Interviewer: The target is predicted aconitase subunit 2 from Betaproteobacteria, possibly just one domain: MSKVVNVKRAWGPTVEGEVLVMREGFSPRYDLDRVTGIISRIGHSVEGHSVKNRVLVIPTSKGGVAGGWAFFDLLHKGIAPLALVFGKLNPVMVQGAVLANMPITEGWDENILDLLQTGDRVTIDPANKRILV

The starting minibinder is: SIKEKMLKYLDKLDKAGKEDRKKLSKKFMNSPDKKEFAKLAEKLYSNWDEDKFEFVALLFAFEFLFFSAEGNDFLSEEQFKKLIKKARELVKAL

A model of the two together, with the target as the first chain:
């Protein structure tokens, strides 16, 4: 039976997919090779993993408006993430999610970094402000 | 109104040639509208309302739209035009 994690804020369609769990902040401009969709930052907890079709679990966002449009760029290249799950979000990142029609959540009532490992499947249910783990 | 300002900016960006886009970008980046959009977006986001999420996104998006308009190679002309079209659709739905 799935565990329910409630989120503070959510937008977008319902999606289901495998997670990519980051242990530190993420900057799509500086931590990601936007040609390949591969996490390129040396020493990043998910270095070498692809963001394509993954639910990205991100403790905090790094960067400003440039991070937001990186997701739009990835969408047009066919290598976009499936959804963005933030612990703490710089609100400017909301623009990228909406422009890319990419589900996004912020805040969680249990630390999902303790519940999930990269490769686990989840359902993102923004209409009900929850994640099914 | 902010909706009318957004539509006016989008019309200018859609019609502008390459040189005019760079001028429009500088004008917006130095305008009180840039600051006002950001302030309102942060206020609305703090008071969270699902019905206003797209408005928040649009308020933040104009800096990106003008940055993209400067003719750098980040977005193709086709991608830029699609972005303008998407933004206009969202503004009209407000």
């Amino acid at each position: 039976m799935s565990k329910v994690v409630n989120v503070k804020r959510a937008w977008g369609p319902t999606v289901e997919g495998e997670v990519l769990v980051m242990r530190e902040g993420f900057s799509p401009r500086y931590d990601l090779d936007r040609v390949t969709g591969i996490i390129s930052r040396i020493g990043h907890s998910v270095e070498g993993h692809s963001v394509k079709n993954r639910v990205l679990v991100i403790p905090t966002s790094k960067g400003g408006v440039a991070g937001g449009w990186a997701f739009f760029d990835l969408l047009h290249k066919g290598i976009a993430p499936l959804a963005l799950v933030f612990g703490k979000l710089n609100p400017v990142m909301v623009q990228g999610a909406v422009l890319a029609n990419m589900p996004i959540t912020e805040g969680w009532d249990e630390n999902i970094l303790d519940l999930l490992q990269t490769g686990d499947r989840v359902t993102i249910d923004p209409a009900n402000k929850r994640i099914l783990v | 109104s902010i909706k009318e300002k957004m539509l006016k900016y989008l019309d200018k960006l859609d019609k502008a040639g390459k040189e005019d886009r760079k001028k429009l970008s500088k004008k917006f980046m130095n305008s009180p509208d840039k600051k006002e959009f950001a302030k309102l977006a942060e206020k609305l986001y703090s008071n969270w309302d699902e019905d206003k999420f797209e408005f928040v996104a649009l308020l933040f998006a104009f800096e990106f739209l003008f940055f993209s308009a400067e003719g750098n190679d980040f977005l193709s002309e086709e991608q830029f035009k699609k972005l303008i079209k998407k933004a206009r659709e969202l503004v009209k739905a407000l």

How does it sit?

Designer: Its fourth helix lies across the target's W11, W69 and the P91 to V98 stretch. Binder Y45 and W48 meet target R9, while binder L75, Q79 and L83 reach target F72, H76 and L99. All structures and binding outcomes here are computed, not measured.

Interviewer: Binder F64 rests against target W69. Does F64->Q affect binding?

Designer: It seems to: predicted binding weakens. The mutant has no reliable placement, so lost contact with W69 is only a possible explanation.

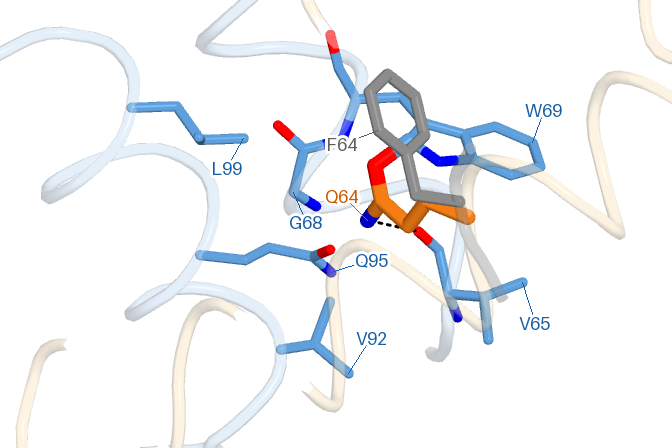
F64->Q beside target V65, W69 and Q95, with the old side chain gray, the new orange and target residues blue. In every panel, a dashed line is a polar contact in that particular model; a bond that most other predictions lack is treated as absent in the text.

Interviewer: Binder L90 grazes target V98. How does L90->V look?

Designer: Poor; modelled binding deteriorates. Valine only brushes target L99, and binder F53 and A57 lose contacts, so shortening it may unsettle the hydrophobic patch.

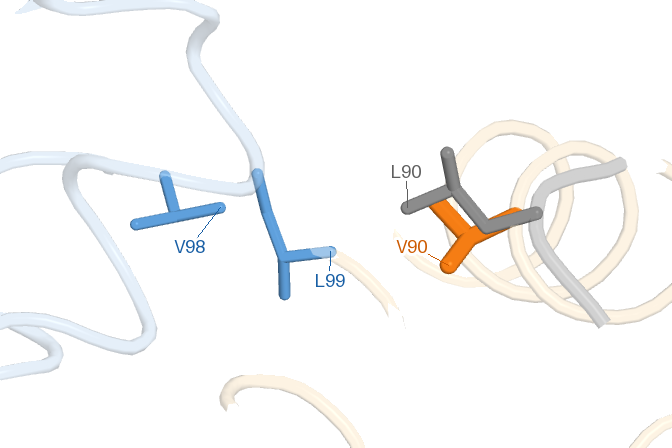
L90->V near target V98 and L99.

Interviewer: Binder Y45 touches target R9 and P91, hydrogen-bonding to E106 and, through backbone, to R9. Which way would Y45->Q move binding?

Designer: Downward, most likely. Glutamine keeps only the P91 contact, suggesting that the ring helps hold R9.

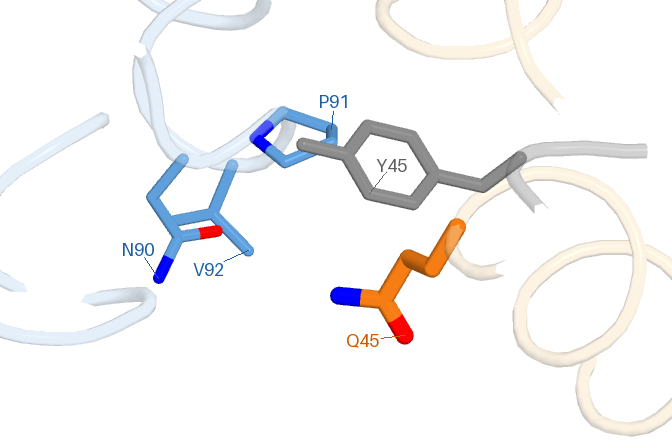
Y45->Q near target P91, with the old binder overlaid on the new pose.

Interviewer: Binder F67 leans on target W69, and K86 skims V98 and L99. Is F67->L/K86->E an improvement?

Designer: No, it's a large predicted step backward. No dependable pose emerges, and I can't separate the smaller side chain's effect from the charge reversal's.

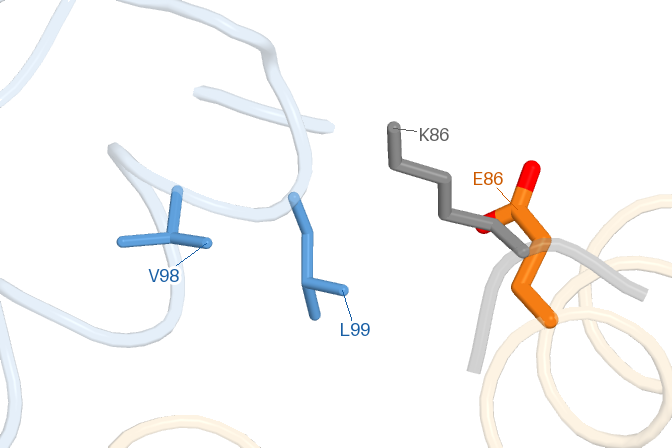
K86->E near target V98 and L99.

Interviewer: In the binder's loop, L75 contacts target F72. Tell me whether L75->M affects binding.

Designer: It seems to: computed binding improves, making this the current lead. Methionine has no persistent target contact here, so the contacts don't explain the gain.

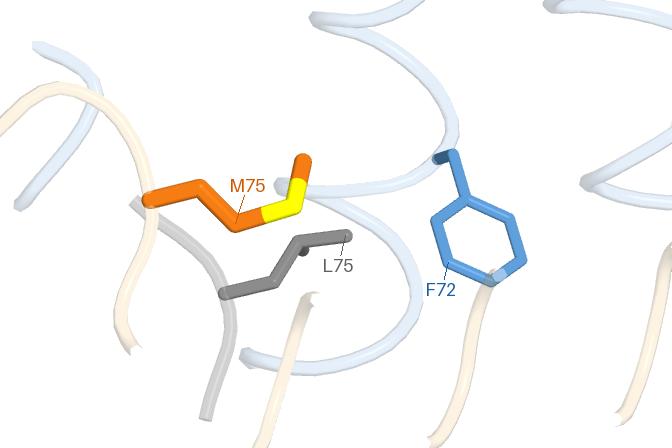
L75->M near target F72.

Interviewer: Binder E63 just reaches target V65. How does E63->K look?

Designer: Poor; predicted binding falls. Lysine also grazes V65, but binder Y45 loses its hold on target R9 and E106. The effect may be indirect.

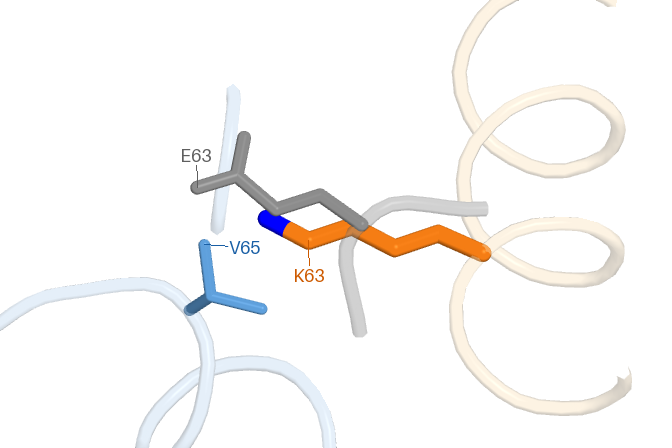
E63->K near target V65.

Interviewer: Binder Y45 sits on target R9, P91 and V94 and bonds to E106; A57 touches V94 and V98; Q79 hydrogen-bonds to target D73. Where would Y45->F/A57->G/Q79->I take binding?

Designer: Upward, most likely, and all three carry forward. F45 gives up the E106 bond, keeps the rest and adds target L89. G57 makes only light contact, while I79 meets target F72. Extra hydrophobic packing may outweigh the lost polar bonds, though no change is isolated.

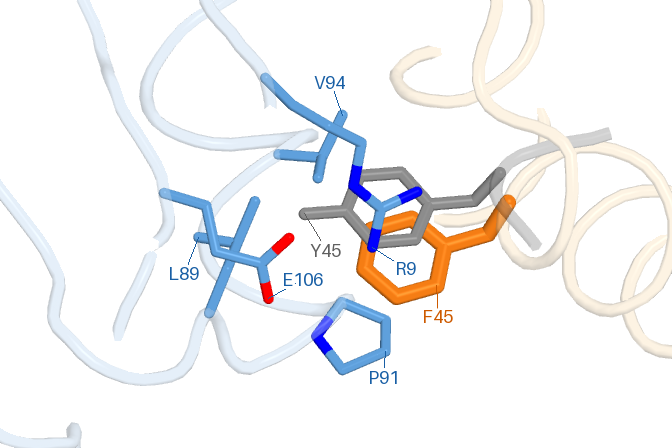
Y45->F among target R9, L89, P91, V94 and E106.

Interviewer: Besides F45's contacts, binder M75 now touches target W69, and K86 touches F72. Does F45->I/M75->V/K86->V improve on the current lead?

Designer: No, it's predicted to be far worse, with no trustworthy pose. These shorter, branched side chains may fail to reach their partners, but any could be responsible.

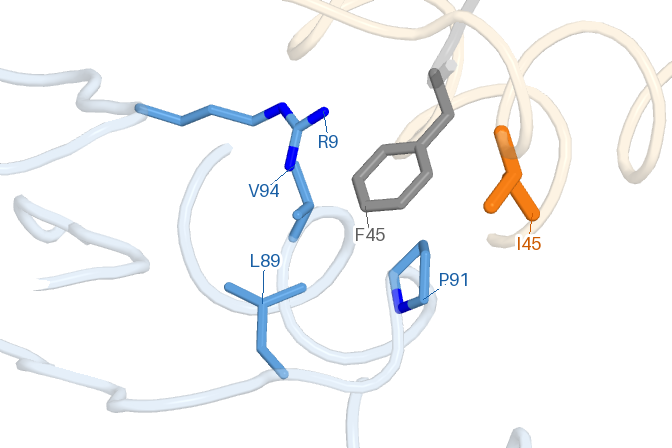
F45->I near target R9, L89, P91 and V94.

Interviewer: Binder F53 nestles among target W11, V94, V98 and I104, and F74 lies against R29, R34 and W69. Does F53->K/F74->D affect binding?

Designer: It seems to: modelled binding weakens sharply. K53 finds no lasting partner, while D74 forms a salt bridge with target R29 but loses R34. Lysine plausibly suits that oily pocket badly, though either change could matter.

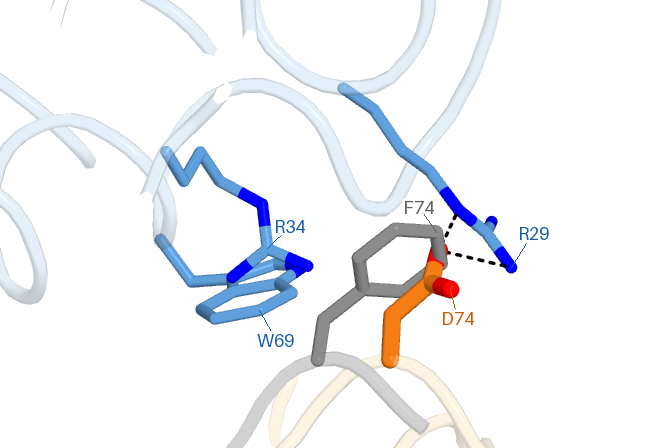
F74->D near target R29, R34 and W69.

Interviewer: Binder S46 has no regular contact with the target. How does S46->Y look?

Designer: Unremarkable, with predicted binding about unchanged. Tyrosine doesn't engage the target either, probably explaining why. We keep serine.

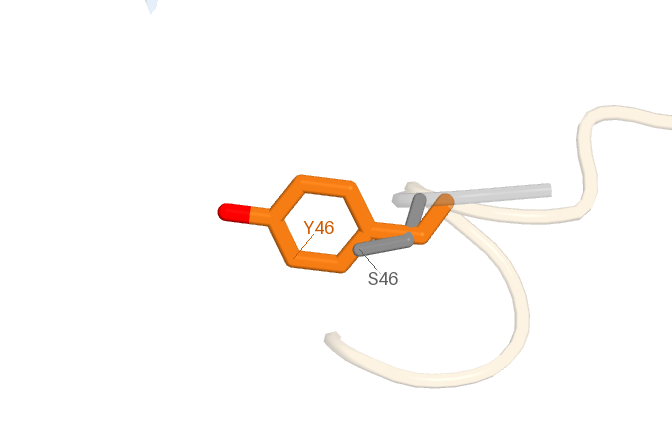
S46->Y, with no target residue close enough to draw.

Interviewer: Binder F53 fills that pocket, and F64 touches target V65, W69 and Q95. Which way would F53->K/F64->S move binding?

Designer: Steeply downward, most likely. K53 keeps only W11, and S64 scarcely reaches W69. Both K53 mutants fare badly, which casts suspicion on lysine without isolating it.

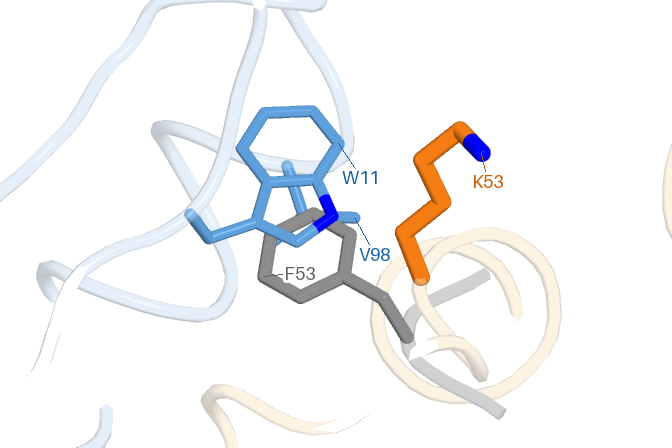
F53->K near target W11 and V98, with the old binder overlaid on the new pose.

Interviewer: Binder E50 brushes target A10, W11 and P126, A61 skims Q95 and L99, and E63 has no consistent partner. Is E50->D/A61->E/E63->L an improvement?

Designer: No, it's a large computed setback. D50 stays marginal and L63 unengaged. E61 presses against target Q95 and L99, while binder F74 loses its R29 contact and R34 bond. A larger, charged residue at 61 might displace the binder.

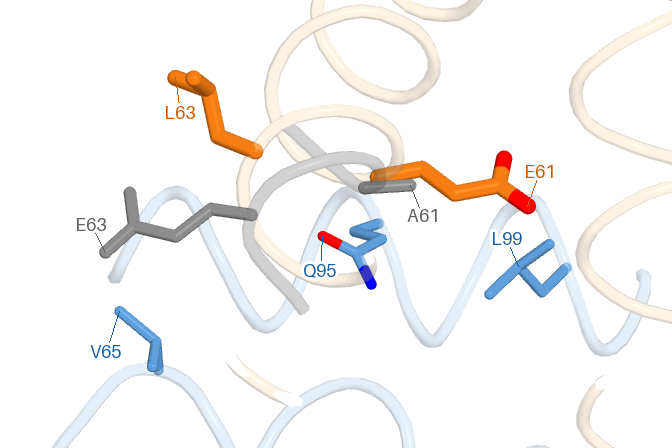
A61->E/E63->L near target V65, Q95 and L99.

Interviewer: Binder E63 is unengaged, F74 lies on target R29, R34 and W69, and K82 on F72 and H76. Does E63->Y/F74->D/K82->T affect binding?

Designer: It seems to: predicted binding drops greatly. Y63 finds no partner and T82 loses H76. D74 forms salt bridges with both arginines but leaves W69, so charge pairing apparently can't rescue this combination.

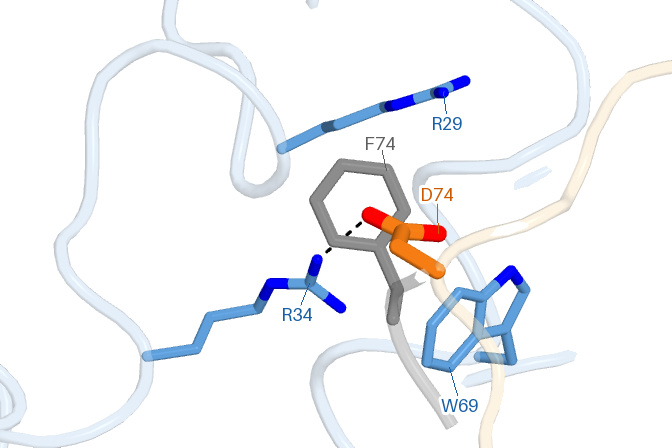
F74->D beside target R29, R34 and W69.

Interviewer: Binder E54 lies against target W11 and V98, while F67 now lacks a stable contact. How does E54->Q/F67->M look?

Designer: Unremarkable; modelled binding holds level, and neither is kept. Q54 retains both contacts and M67 reaches target V65. Shape may matter more than charge at 54.

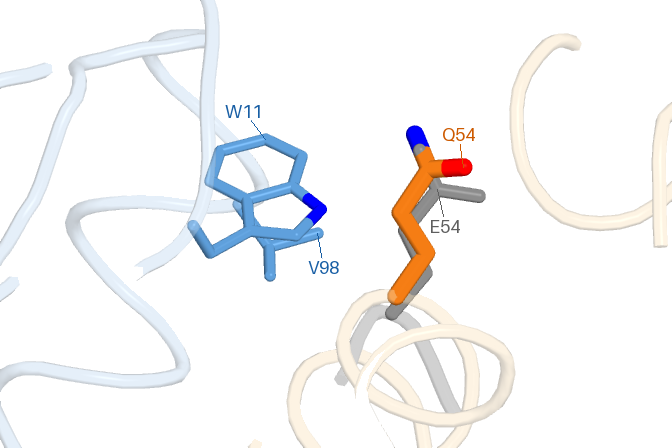
E54->Q beside target W11 and V98.

Interviewer: With binder E54 on that same pair and A61 grazing target Q95 and L99, where would E54->Y/A61->S take binding?

Designer: Far downward, most likely. Both new residues keep the same partners, so the contacts leave this unexplained.

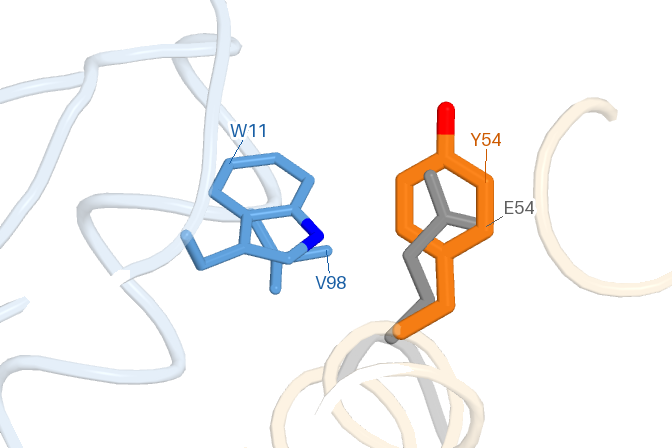
E54->Y beside target W11 and V98.

Interviewer: Binder W48 rests on target R9 and L89, and F64 on V65, W69 and Q95. Is W48->Y/F64->T an improvement?

Designer: Yes, a predicted improvement, and both are kept. Y48 loses L89 but holds R9 and hydrogen-bonds to target A10's backbone. T64 keeps all three partners and adds a hydrogen bond to Q95. Its methyl and hydroxyl may combine packing and bonding better than glutamine or serine, though Y48 could account for the gain.

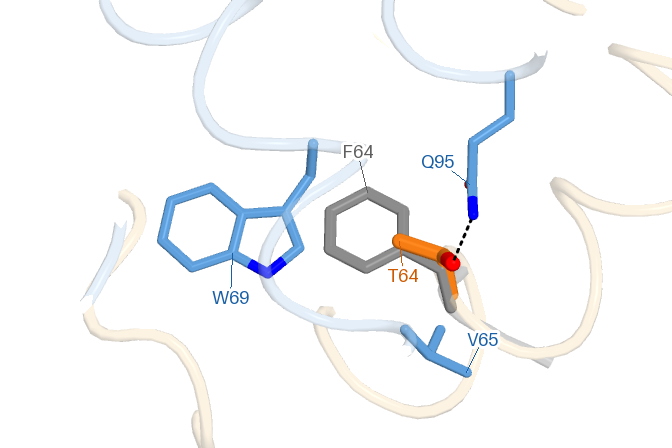
F64->T among target V65, W69 and Q95.

Interviewer: Which design is best overall?

Designer: That one, carrying Y45->F/W48->Y/A57->G/F64->T/L75->M/Q79->I. It has a confidently modelled interface and is predicted to bind far better than the start: SIKEKMLKYLDKLDKAGKEDRKKLSKKFMNSPDKKEFAKLAEKLFSNYDEDKFEFVGLLFAFETLFFSAEGNDFMSEEIFKKLIKKARELVKAL

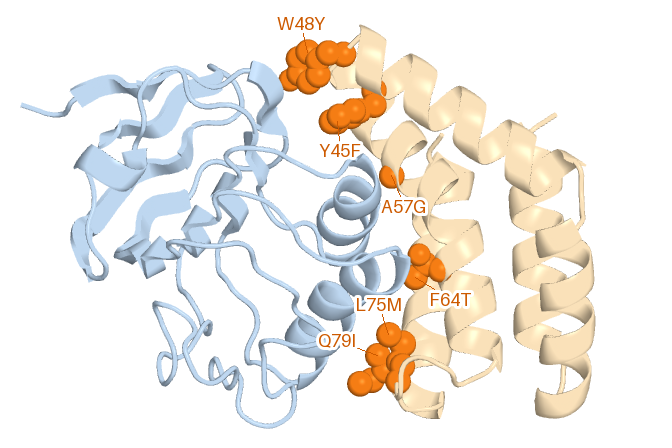
The final complex, with the target pale blue, the binder pale orange and side chains differing from the start as orange spheres.

Interviewer: What does this target want from a binder?

Designer: The predictions favor a broad hydrophobic surface with a few hydrogen bonds. They favor an aromatic ring at binder 45 against target R9 and P91, phenylalanine at 53 in the W11 pocket, and F60 over target P91 and V92. Binder Y48 and T64, supported only as a pair, bond to target A10 and Q95. Methionine is preferred at 75, near target W69, while binder I79 and L83 and the long chains of K82 and K86 cover target F72.

They disfavor glutamine at binder 45 or 64, lysine at 63 and valine at 90. Lysine at 53, aspartate at 74 and replacements for A61 or K86 also look risky, though these appear only in combinations. New salt bridges alone don't assure better predicted binding.